# Side-chain swaps in an antibody Fv against a Prevotellaceae tetratricopeptide repeat protein

Target, a tetratricopeptide repeat-containing protein from Prevotellaceae (possibly a single domain): MKSEKFASAQEWYEKGNAFRKESKWHEAINCYIRAIELDPDSPAVEAKRMLDDIMAFYCKDMYNP

Starting Fv: VH: EVQLVESGGGLVQPGGSLRLSCAASGFTINHYTIHWVRQAPGKGLEWVASILDRIDFDSYADSVKGRFTISADTSKNTAYLQMNSLRAEDTAVYYCAREYRSRGSGSRDDGLDYWGQGTLVTVSS VL: DIQMTQSPSSLSASVGDRVTITCRASQSVYSNRLAWYQQKPGKAPKLLIYSATTLQSGVPSRFSGSRSGTDFTLTISSLQPEDFATYYCQQQTRALQLTFGQGTKVELK

Computed backbone of the complex, before any changes:
């Protein structure tokens, strides 16, 4: 609770990176979206694009086994 | 003006370790993806590892996962490949290369447009 | 990993010939992230084509790339003496995952 009131674009981006490294894809993307909303020039823009690429690959494999 | 220079290759025994360096000039490495690609004598090209330091993102070929670590030091404009638990099949010329980047446009990010001249790693008893 | 099957493994040709090299992906690729490289003995590879069809700056227009489904083709419309080399295709599948074809050696007949 107290840590959330200090969240910035950089803090959301770093949170997203932590989730990504744990393979928690949806949680990571949600963090990146928040970072992008706060700063459209955030590194989260590129990080989200790469993570979207990963998720599209897995969804494609599940859909077409 | 864009240049990549590998160093750190040499002769090492199986099970040994070696660190390769890729010194960049004419561009800032954390804004580009840096790749390590190796070529065993008389063989084809094999991708090893990649890093995009700007977003703390890396990836490895299955053949090197757990043994090799890619990293970058922006203050030195240099990428590194730490190679541990070396095997005879790791013997190769190791190239570093830069991936073409296009920010925020409809252009695609692919193609390794600049390469170093390579550094030879020989893993032999 | 997606496998890239490059064919032929070698070919012999004369100056002026039209040369065609094919890479086939083992499954449908996510995007047009396929590149072609030329490599001469003792030298680093040189980028020719990226995004399957886009010619790299400074590369002669006799080189072209095309795609049909999972088949990617490099064509040299009129082979020149400096074009005798080994050619590699390279695909980027998912986030920083690259795979090279095994190479095609183009030799003087």
């Amino acid at each position: 609770m107290k840590s959330e009131k200090f969240a910035s674009a950089q803090e959301w981006y770093e949170k997203g990176n932590a989730f990504r490294k744990e393979s928690k894809w949806h949680e990571a993307i949600n963090c990146y979206i928040r970072a992008i909303e706060l700063d459209p020039d955030s590194p989260a823009v590129e990080a989200k694009r790469m993570l979207d690429d990963i998720m599209a690959f897995y969804c494609k494999d599940m859909y077409n086994p | 003006e864009v240049q990549l220079v590998e160093s750190g290759g040499g002769l090492v025994q199986p099970g040994g370790s070696l660190r390769l360096s890729c010194a960049a000039s004419g561009f800032t490495i954390n804004h580009y993806t840096i790749h390590w690609v190796r070529q065993a004598p008389g063989k084809g090209l094999e991708w090893v590892a990649s890093i995009l330091d700007r977003i703390d993102f890396d990836s490895y070929a299955d053949s090197v996962k757990g043994r090799f670590t890619i990293s970058a030091d922006t203050s030195k404009n240099t990428a590194y490949l730490q190679m541990n638990s070396l095997r005879a099949e790791d013997t190769a010329v190791y190239y570093c290369a830069r991936e073409y980047r296009s920010r925020g446009s409809g252009s695609r990010d692919d193609g390794l447009d600049y390469w170093g001249q390579g550094t030879l790693v020989t893993v032999s008893s | 990993d997606i496998q890239m099957t490059q064919s032929p493994s070698s070919l012999s040709a004369s100056v002026g010939d039209r040369v065609t090299i094919t890479c086939r992906a083992s499954q449908s690729v996510y995007s047009n992230r396929l590149a072609w490289y030329q490599q001469k003995p003792g030298k680093a590879p040189k980028l020719l084509i990226y995004s399957a069809t886009t010619l790299q700056s400074g590369v002669p227009s006799r080189f072209s790339g095309s795609r049909s489904g999972t088949d990617f083709t490099l064509t040299i419309s009129s082979l020149q003496p400096e074009d005798f080399a080994t050619y590699y295709c390279q695909q980027q599948t998912r986030a920083l995952q690259l795979t090279f074809g095994q190479g095609t050696k183009v030799e003087l007949k």

The site was mostly helical. Nonpolar Pro43, Ala47, Met50, Ile54 and Phe57 lay among charged Arg20, Lys21, Glu46, Arg49 and Asp53. In the starting model, CDR-H2 covered Met50 and its surroundings, CDR-H3 met Glu46 and Arg49, and the light chain reached Asp53, Ile54 and Phe57.

Nothing here was made or assayed; all structures and binding effects are computed. Binder residues carry HC (heavy chain) or LC (light chain), and unprefixed residues belong to the target. Numbering runs sequentially along each chain. Each mutant was built on, and compared with, the best design so far, called the incumbent.

## 1. CDR-H2, H3 and L1

HC F57E/R101N with LC Y30E gave a predicted loss. The mutant could not be placed reliably on the target. HC Phe57 had packed against Arg20, Met50 and Ile54, HC Arg101 had formed a salt bridge with Glu46, and LC Tyr30 had only grazed the surface. A carboxylate probably suited the greasy Met50 patch poorly.

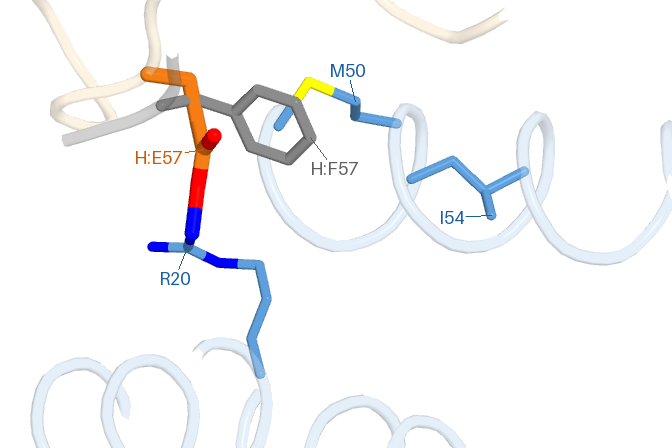
HC F57E beside target Arg20, Met50 and Ile54, with the old side chain gray, the new one orange and target residues blue. These views use one predicted model apiece and draw its polar contacts as dashes; the description keeps to bonds found in a majority of the models.

## 2. CDR-H2 and L3

HC R54Y with LC R94Y came out ahead in the prediction and became the incumbent. HC Tyr54 gave up the arginine's salt bridge to Glu46, but packed on Pro43 and hydrogen-bonded through its backbone to Tyr13. LC Tyr94 kept the contact with Phe57, added packing on Ile54 and Tyr58, and hydrogen-bonded to Tyr58. Aromatic rings plausibly covered these nonpolar surfaces better than arginine, though neither swap was tried alone.

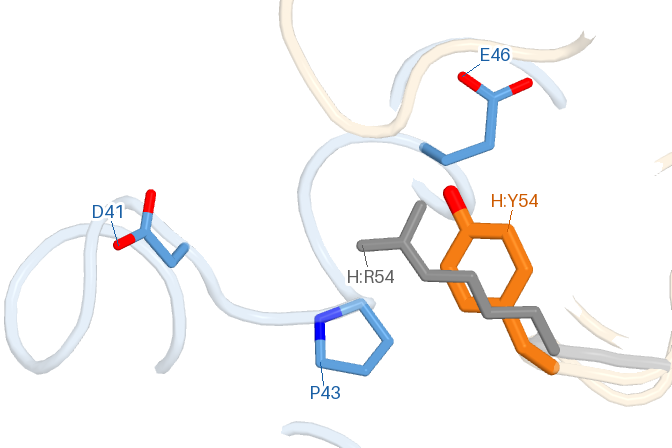
HC R54Y with target Asp41, Pro43 and Glu46.

## 3. CDR-H3, L1 and L3

HC D109P with LC Y30F/Y94K scored far below the incumbent. No dependable binding geometry emerged. HC Asp109 had paired with Arg49 while lying near the like-charged Glu46, and LC Tyr30 had been peripheral. Replacing the LC Tyr94 ring with a flexible cation probably cost packing on Ile54, Phe57 and Tyr58.

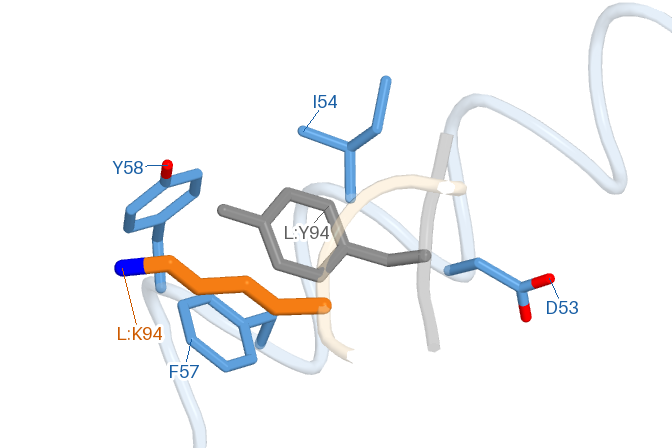
LC Y94K, overlaid on the earlier design's pose, with target Asp53, Ile54, Phe57 and Tyr58.

## 4. CDR-L2 and L3

The calculation favored LC T53S/Q92D/T93I, and all three swaps were kept. None of the original residues had made a steady contact, and among the replacements only LC Ile93 did, packing on Phe57. Its larger hydrocarbon surface may explain the result. Elsewhere, LC Ile2 also reached Phe57, HC Arg108 paired with Asp53, and HC Asp109 moved away from Glu46 and Arg49.

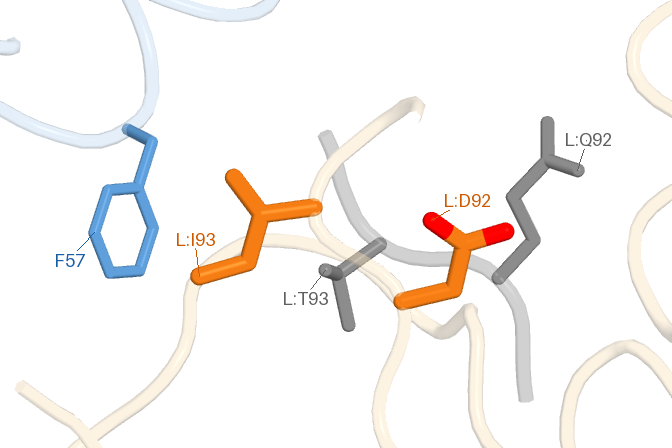
LC Q92D/T93I with target Phe57.

## 5. CDR-H2 and L3

A large predicted loss followed HC D56Y/F57L with LC Y94M. The model of the complex was too uncertain to read. The swaps removed the HC Asp56 charge that paired with Lys21, the HC Phe57 ring on Arg20 and Met50, and the LC Tyr94 ring, which by then rested on Met50 and Asp53. Any of these could have been responsible.

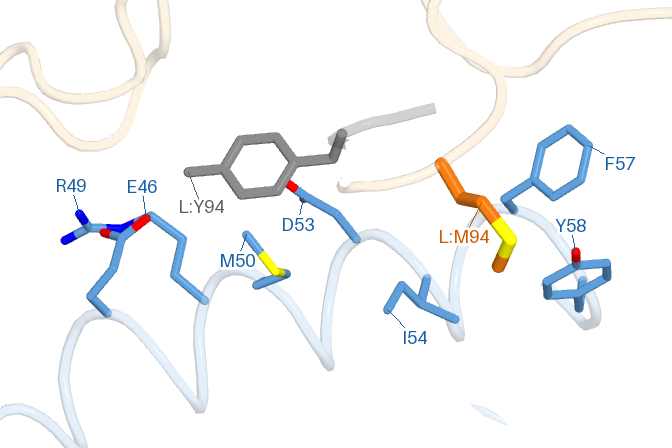
LC Y94M, overlaid on the earlier design's pose, with nearby target residues including Met50, Asp53 and Phe57.

## 6. CDR-H2 and H3

HC Y54H/R101D/R108F was computed to be strongly unfavorable. Its position on the target was unresolved. HC Tyr54 had covered Pro43, while HC Arg101 and HC Arg108 had paired with Glu46 and Asp53, respectively. Both positive charges were removed, and an aspartate near Glu46 may have added repulsion.

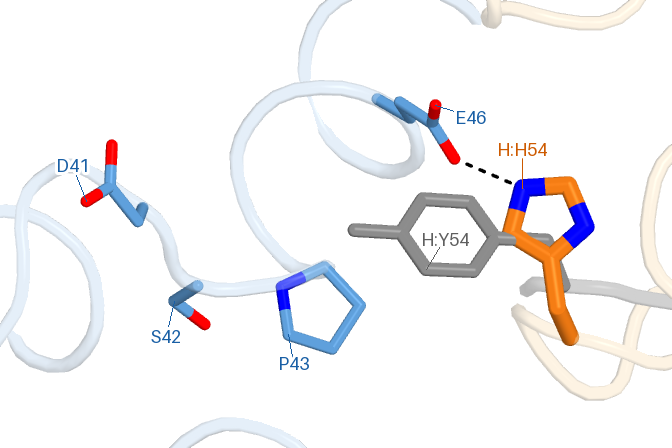
HC Y54H with target Asp41, Ser42, Pro43 and Glu46.

## 7. CDR-H2 and H3

HC Y54H/R103P/G106E came out behind in the prediction. HC His54 left Pro43 to pack against and hydrogen-bond with Glu46, while the CDR-H3 positions had little target contact before or after. The binder shifted, gaining light-chain contacts with Phe57 but losing HC Arg101 packing on Glu46 and the LC Arg33 salt bridge to Asp53. The smaller ring may have covered Pro43 less well.

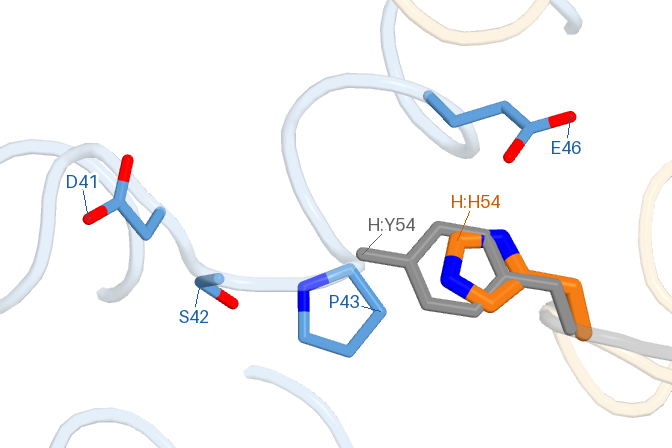
HC Y54H near target Asp41, Ser42, Pro43 and Glu46.

## 8. CDR-H2

The calculation strongly disfavored HC L52R/Y54T/D56E. HC Arg52 formed a salt bridge with Glu46, which the leucine had only brushed, and HC Glu56 retained the links to Arg20 and Lys21. HC Thr54 made a backbone hydrogen bond to Tyr13 but no longer packed on Pro43. That lost packing, together with the loss of HC Arg101 packing and the HC Arg108–Asp53 pair, may have outweighed the new bonds.

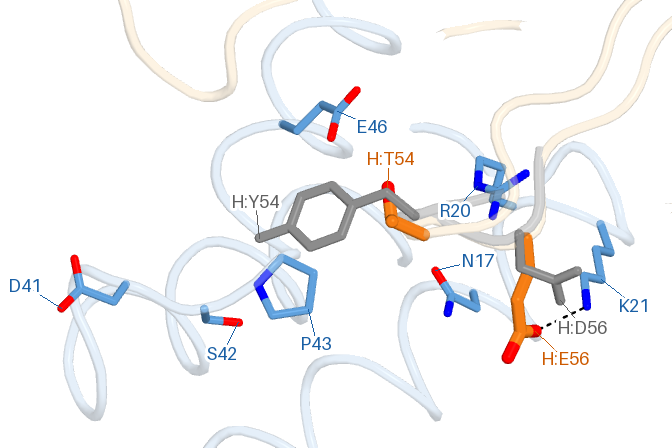
HC Y54T/D56E with target residues including Arg20, Lys21, Pro43 and Glu46.

## 9. CDR-H2 and H3

HC L52R/G111P fell far behind in the prediction. No trustworthy complex was obtained. HC Leu52 had lain at the edge of Glu46 and Met50, and HC Gly111 had made no steady contact, so lost contacts did not explain the result. Proline restricts the backbone far more than glycine and may have distorted CDR-H3.

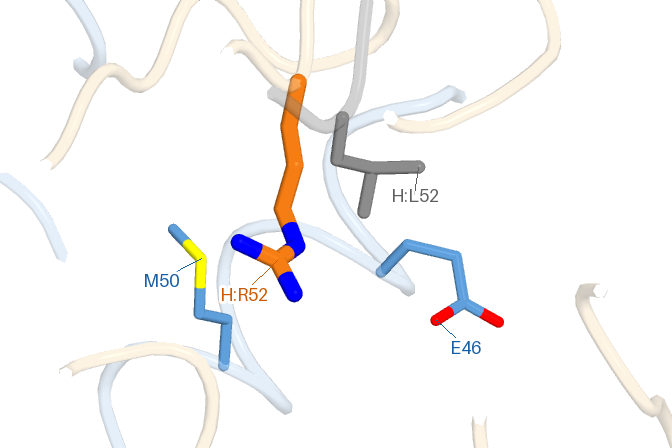
HC L52R with target Glu46 and Met50.

## 10. CDR-L1 and L3

For LC S31R/I93T/Y94G, the predicted loss was large. The mutant found no well-defined placement. LC Ser31 had not engaged the target, but LC Ile93 had packed on Phe57 and LC Tyr94 on Met50 and Asp53. Shrinking both probably stripped CDR-L3 of much of its packing surface.

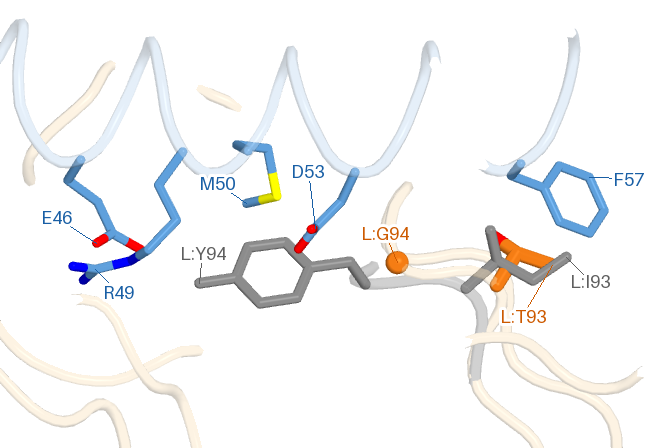
LC I93T/Y94G with target residues including Met50, Asp53 and Phe57.

## 11. CDR-H2 and H3

HC I55S/R108E scored well below the incumbent. Its new contacts could not be assigned with confidence. HC Ile55 had nestled among Pro43, Glu46, Ala47 and Met50, a space that small, polar serine would fill poorly. The other swap reversed the charge that had paired with Asp53.

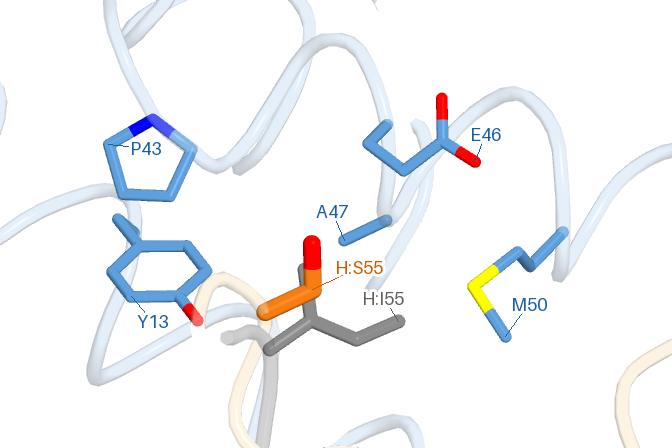
HC I55S with target Tyr13, Pro43, Glu46, Ala47 and Met50.

## 12. CDR-H2 and L3

HC Y54Q/I55V with LC L96V was heavily disfavored by the calculation. The docking was again uncertain. The swaps removed the ring on Pro43, shortened HC Ile55 beside Ala47 and Met50, and trimmed LC Leu96, which had packed on Ile54. Even conservative truncations may have loosened the fit, although their separate effects were unknown.

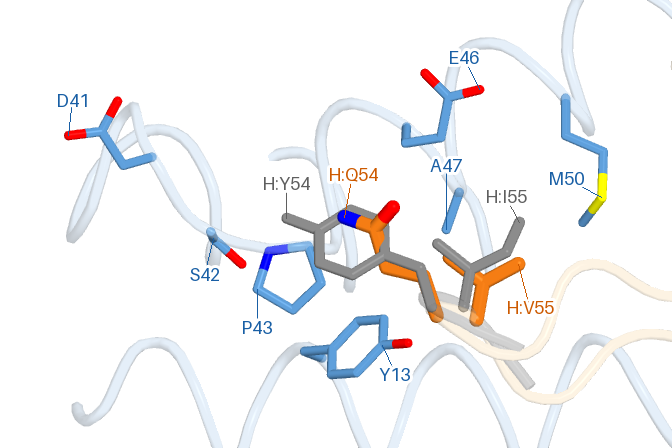
HC Y54Q/I55V with target residues including Pro43, Ala47 and Met50.

## 13. CDR-H2, H3 and L1

HC L52R/R101H with LC Y30N gave a predicted gain and replaced the incumbent. HC Arg52 took over the Glu46 salt bridge as HC His101 withdrew from the target. Mutants 8 and 9 had carried HC Arg52 alongside HC Arg101, so one arginine here may have sufficed, though their other swaps confounded the comparison.

LC Asn30 exchanged the tyrosine's packing on Lys60 for a backbone-to-backbone hydrogen bond with Phe57. LC Ser31 gained packing on Phe57 and LC Ile93 on Tyr58, while the LC Arg33–Asp53 pair and the HC Ile55 contact with Pro43 were lost.

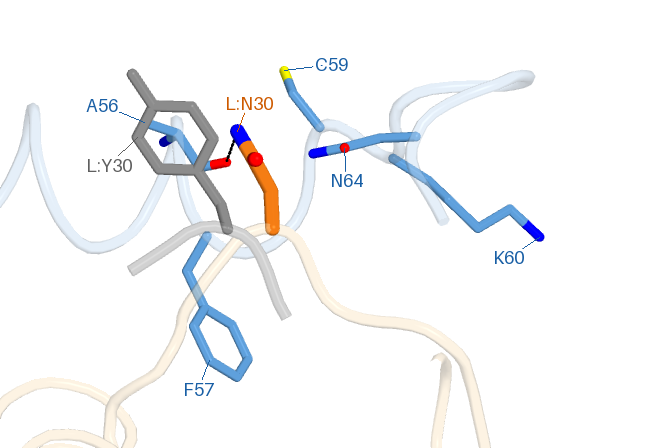
LC Y30N with target Ala56, Phe57, Cys59, Lys60 and Asn64.

## 14. CDR-H3 and L1

HC S105H with LC S28P/N30S scored about level with the incumbent and was not retained. LC Ser30 traded the Phe57 hydrogen bond for packing on Lys60 and a backbone hydrogen bond to Asp61, apparently an even exchange. HC His105 and LC Pro28 only skimmed Arg49 and Asp61, respectively.

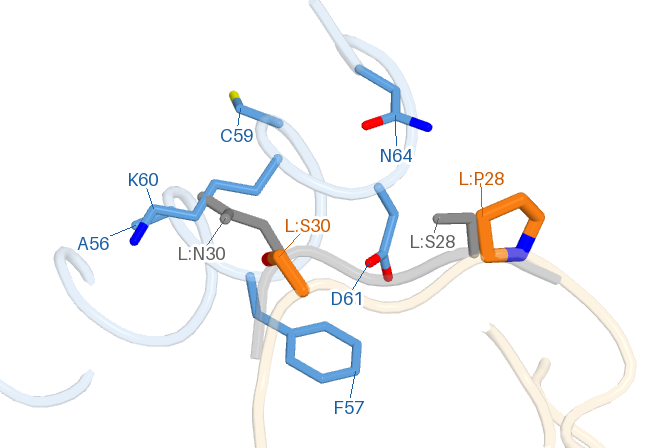
LC S28P/N30S with target residues including Phe57, Lys60 and Asp61.

## 15. CDR-H3

HC S105K/R108K was computed to be roughly neutral, and the incumbent stood. HC Ser105 and HC Arg108 had by then been only marginally in touch with Arg49 and Asp53, and neither lysine made a steady contact. Little appeared to depend on these side chains in this background.

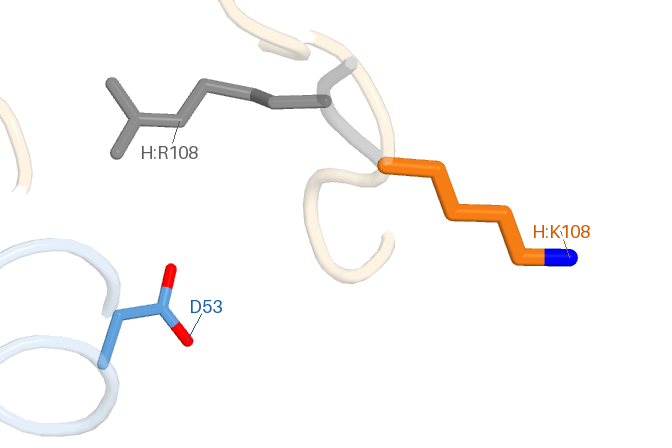
HC R108K with target Asp53.

## 16. CDR-H2, H3 and L1

HC D58E/D109P with LC S28D scored above the incumbent and was carried forward. None of these positions held a steady target contact before or after, so direct contacts did not explain the predicted gain. LC Gln91 newly packed on Phe57, perhaps through a small loop adjustment. HC D109P had also appeared in mutant 3, when the aspartate still paired with Arg49.

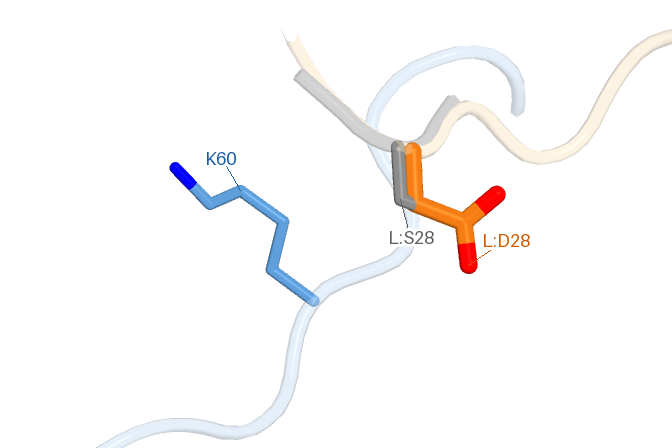
LC S28D with target Lys60.

## 17. CDR-H2 and L3

HC R52Y/D56G with LC I93V was computed to be markedly unfavorable. HC Tyr52 hydrogen-bonded to Glu46 but lacked the arginine's salt bridge and Met50 packing. HC Gly56 lost the salt bridge to Lys21 and the backbone hydrogen bond to Arg20. Because LC Val93 still packed on Phe57 and Tyr58, the heavy-chain swaps were the likelier cause.

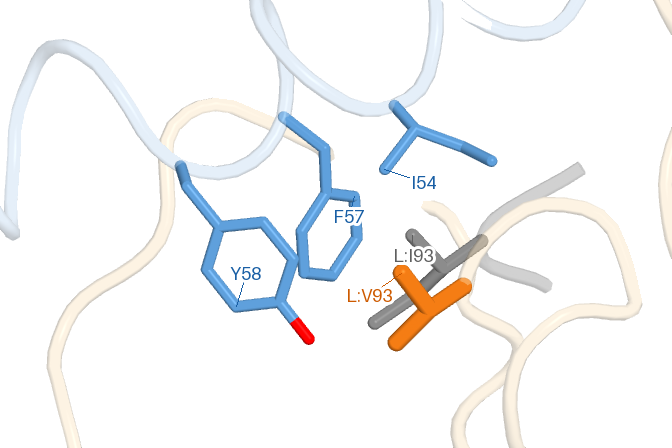
LC I93V with target Ile54, Phe57 and Tyr58.

## 18. CDR-H2 and L1

HC F57Q with LC V29D/N30Q produced a steep predicted loss. No credible arrangement on the target was found. HC Phe57 had packed on Arg20 and Met50, LC Val29 had packed on the target's Phe57, and LC Asn30 had hydrogen-bonded to the backbone of Ala56 and Phe57. Polar groups at the two packing positions were probably costly to bury.

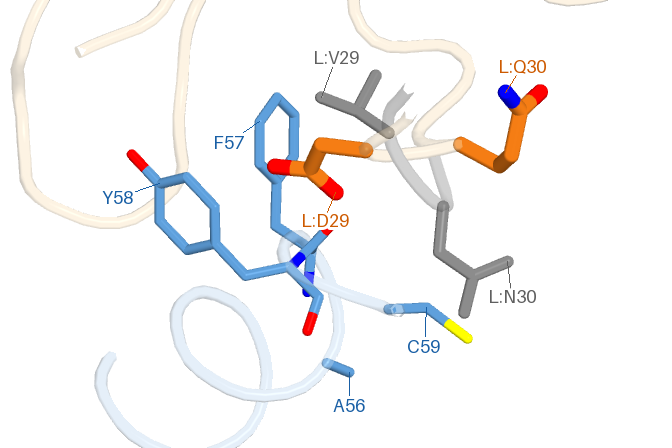
LC V29D/N30Q, overlaid on the earlier design's pose, with target Ala56, Phe57, Tyr58 and Cys59.

## Final design and what the target favors

Mutant 16 was the best overall and scored far above the starting Fv in the prediction, with a moderately confident interface. It combined HC L52R/R54Y/D58E/R101H/D109P with LC S28D/Y30N/T53S/Q92D/T93I/R94Y.

Final Fv: VH: EVQLVESGGGLVQPGGSLRLSCAASGFTINHYTIHWVRQAPGKGLEWVASIRDYIDFESYADSVKGRFTISADTSKNTAYLQMNSLRAEDTAVYYCAREYHSRGSGSRPDGLDYWGQGTLVTVSS VL: DIQMTQSPSSLSASVGDRVTITCRASQDVNSNRLAWYQQKPGKAPKLLIYSASTLQSGVPSRFSGSRSGTDFTLTISSLQPEDFATYYCQQDIYALQLTFGQGTKVELK

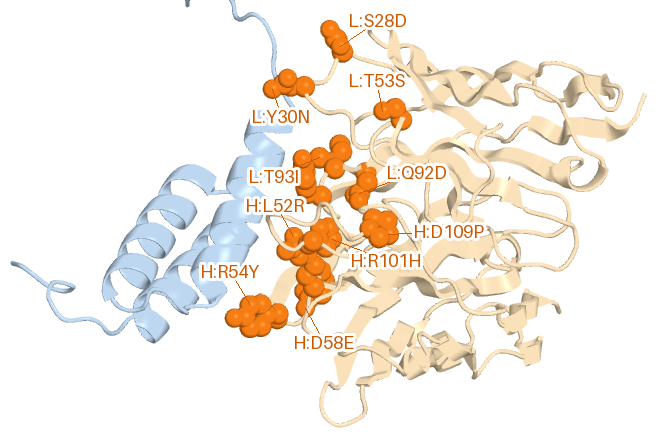
The whole final complex, with the target pale blue, the binder pale orange and side chains differing from the start as orange spheres.

The predictions favored a nonpolar CDR-H2 center flanked by complementary charges. HC Tyr54 covered Pro43, HC Ile55 fitted against Ala47 and Met50 while its backbone bonded to Tyr13 and Arg20, and HC Phe57 lay on Arg20 and Met50. Around them, a cation at HC position 52 met Glu46 and an acid at HC position 56 met Lys21.

On the light chain, the calculations favored enclosing the target's Phe57 with LC Val29, LC Ser31, LC Gln91, LC Ile93 and LC Tyr94, with LC Leu96 on Trp25 and Ile54. A small polar residue at LC position 30 suited the adjoining target backbone. Salt bridges from CDR-H3 appeared dispensable once CDR-H2 supplied the partner for Glu46.

Since every mutant combined several swaps, these assignments remained inferences. The predictions argued most consistently against giving up the rings at HC positions 54 and 57 or LC position 94, shortening HC Ile55, and removing the acid opposite Lys21.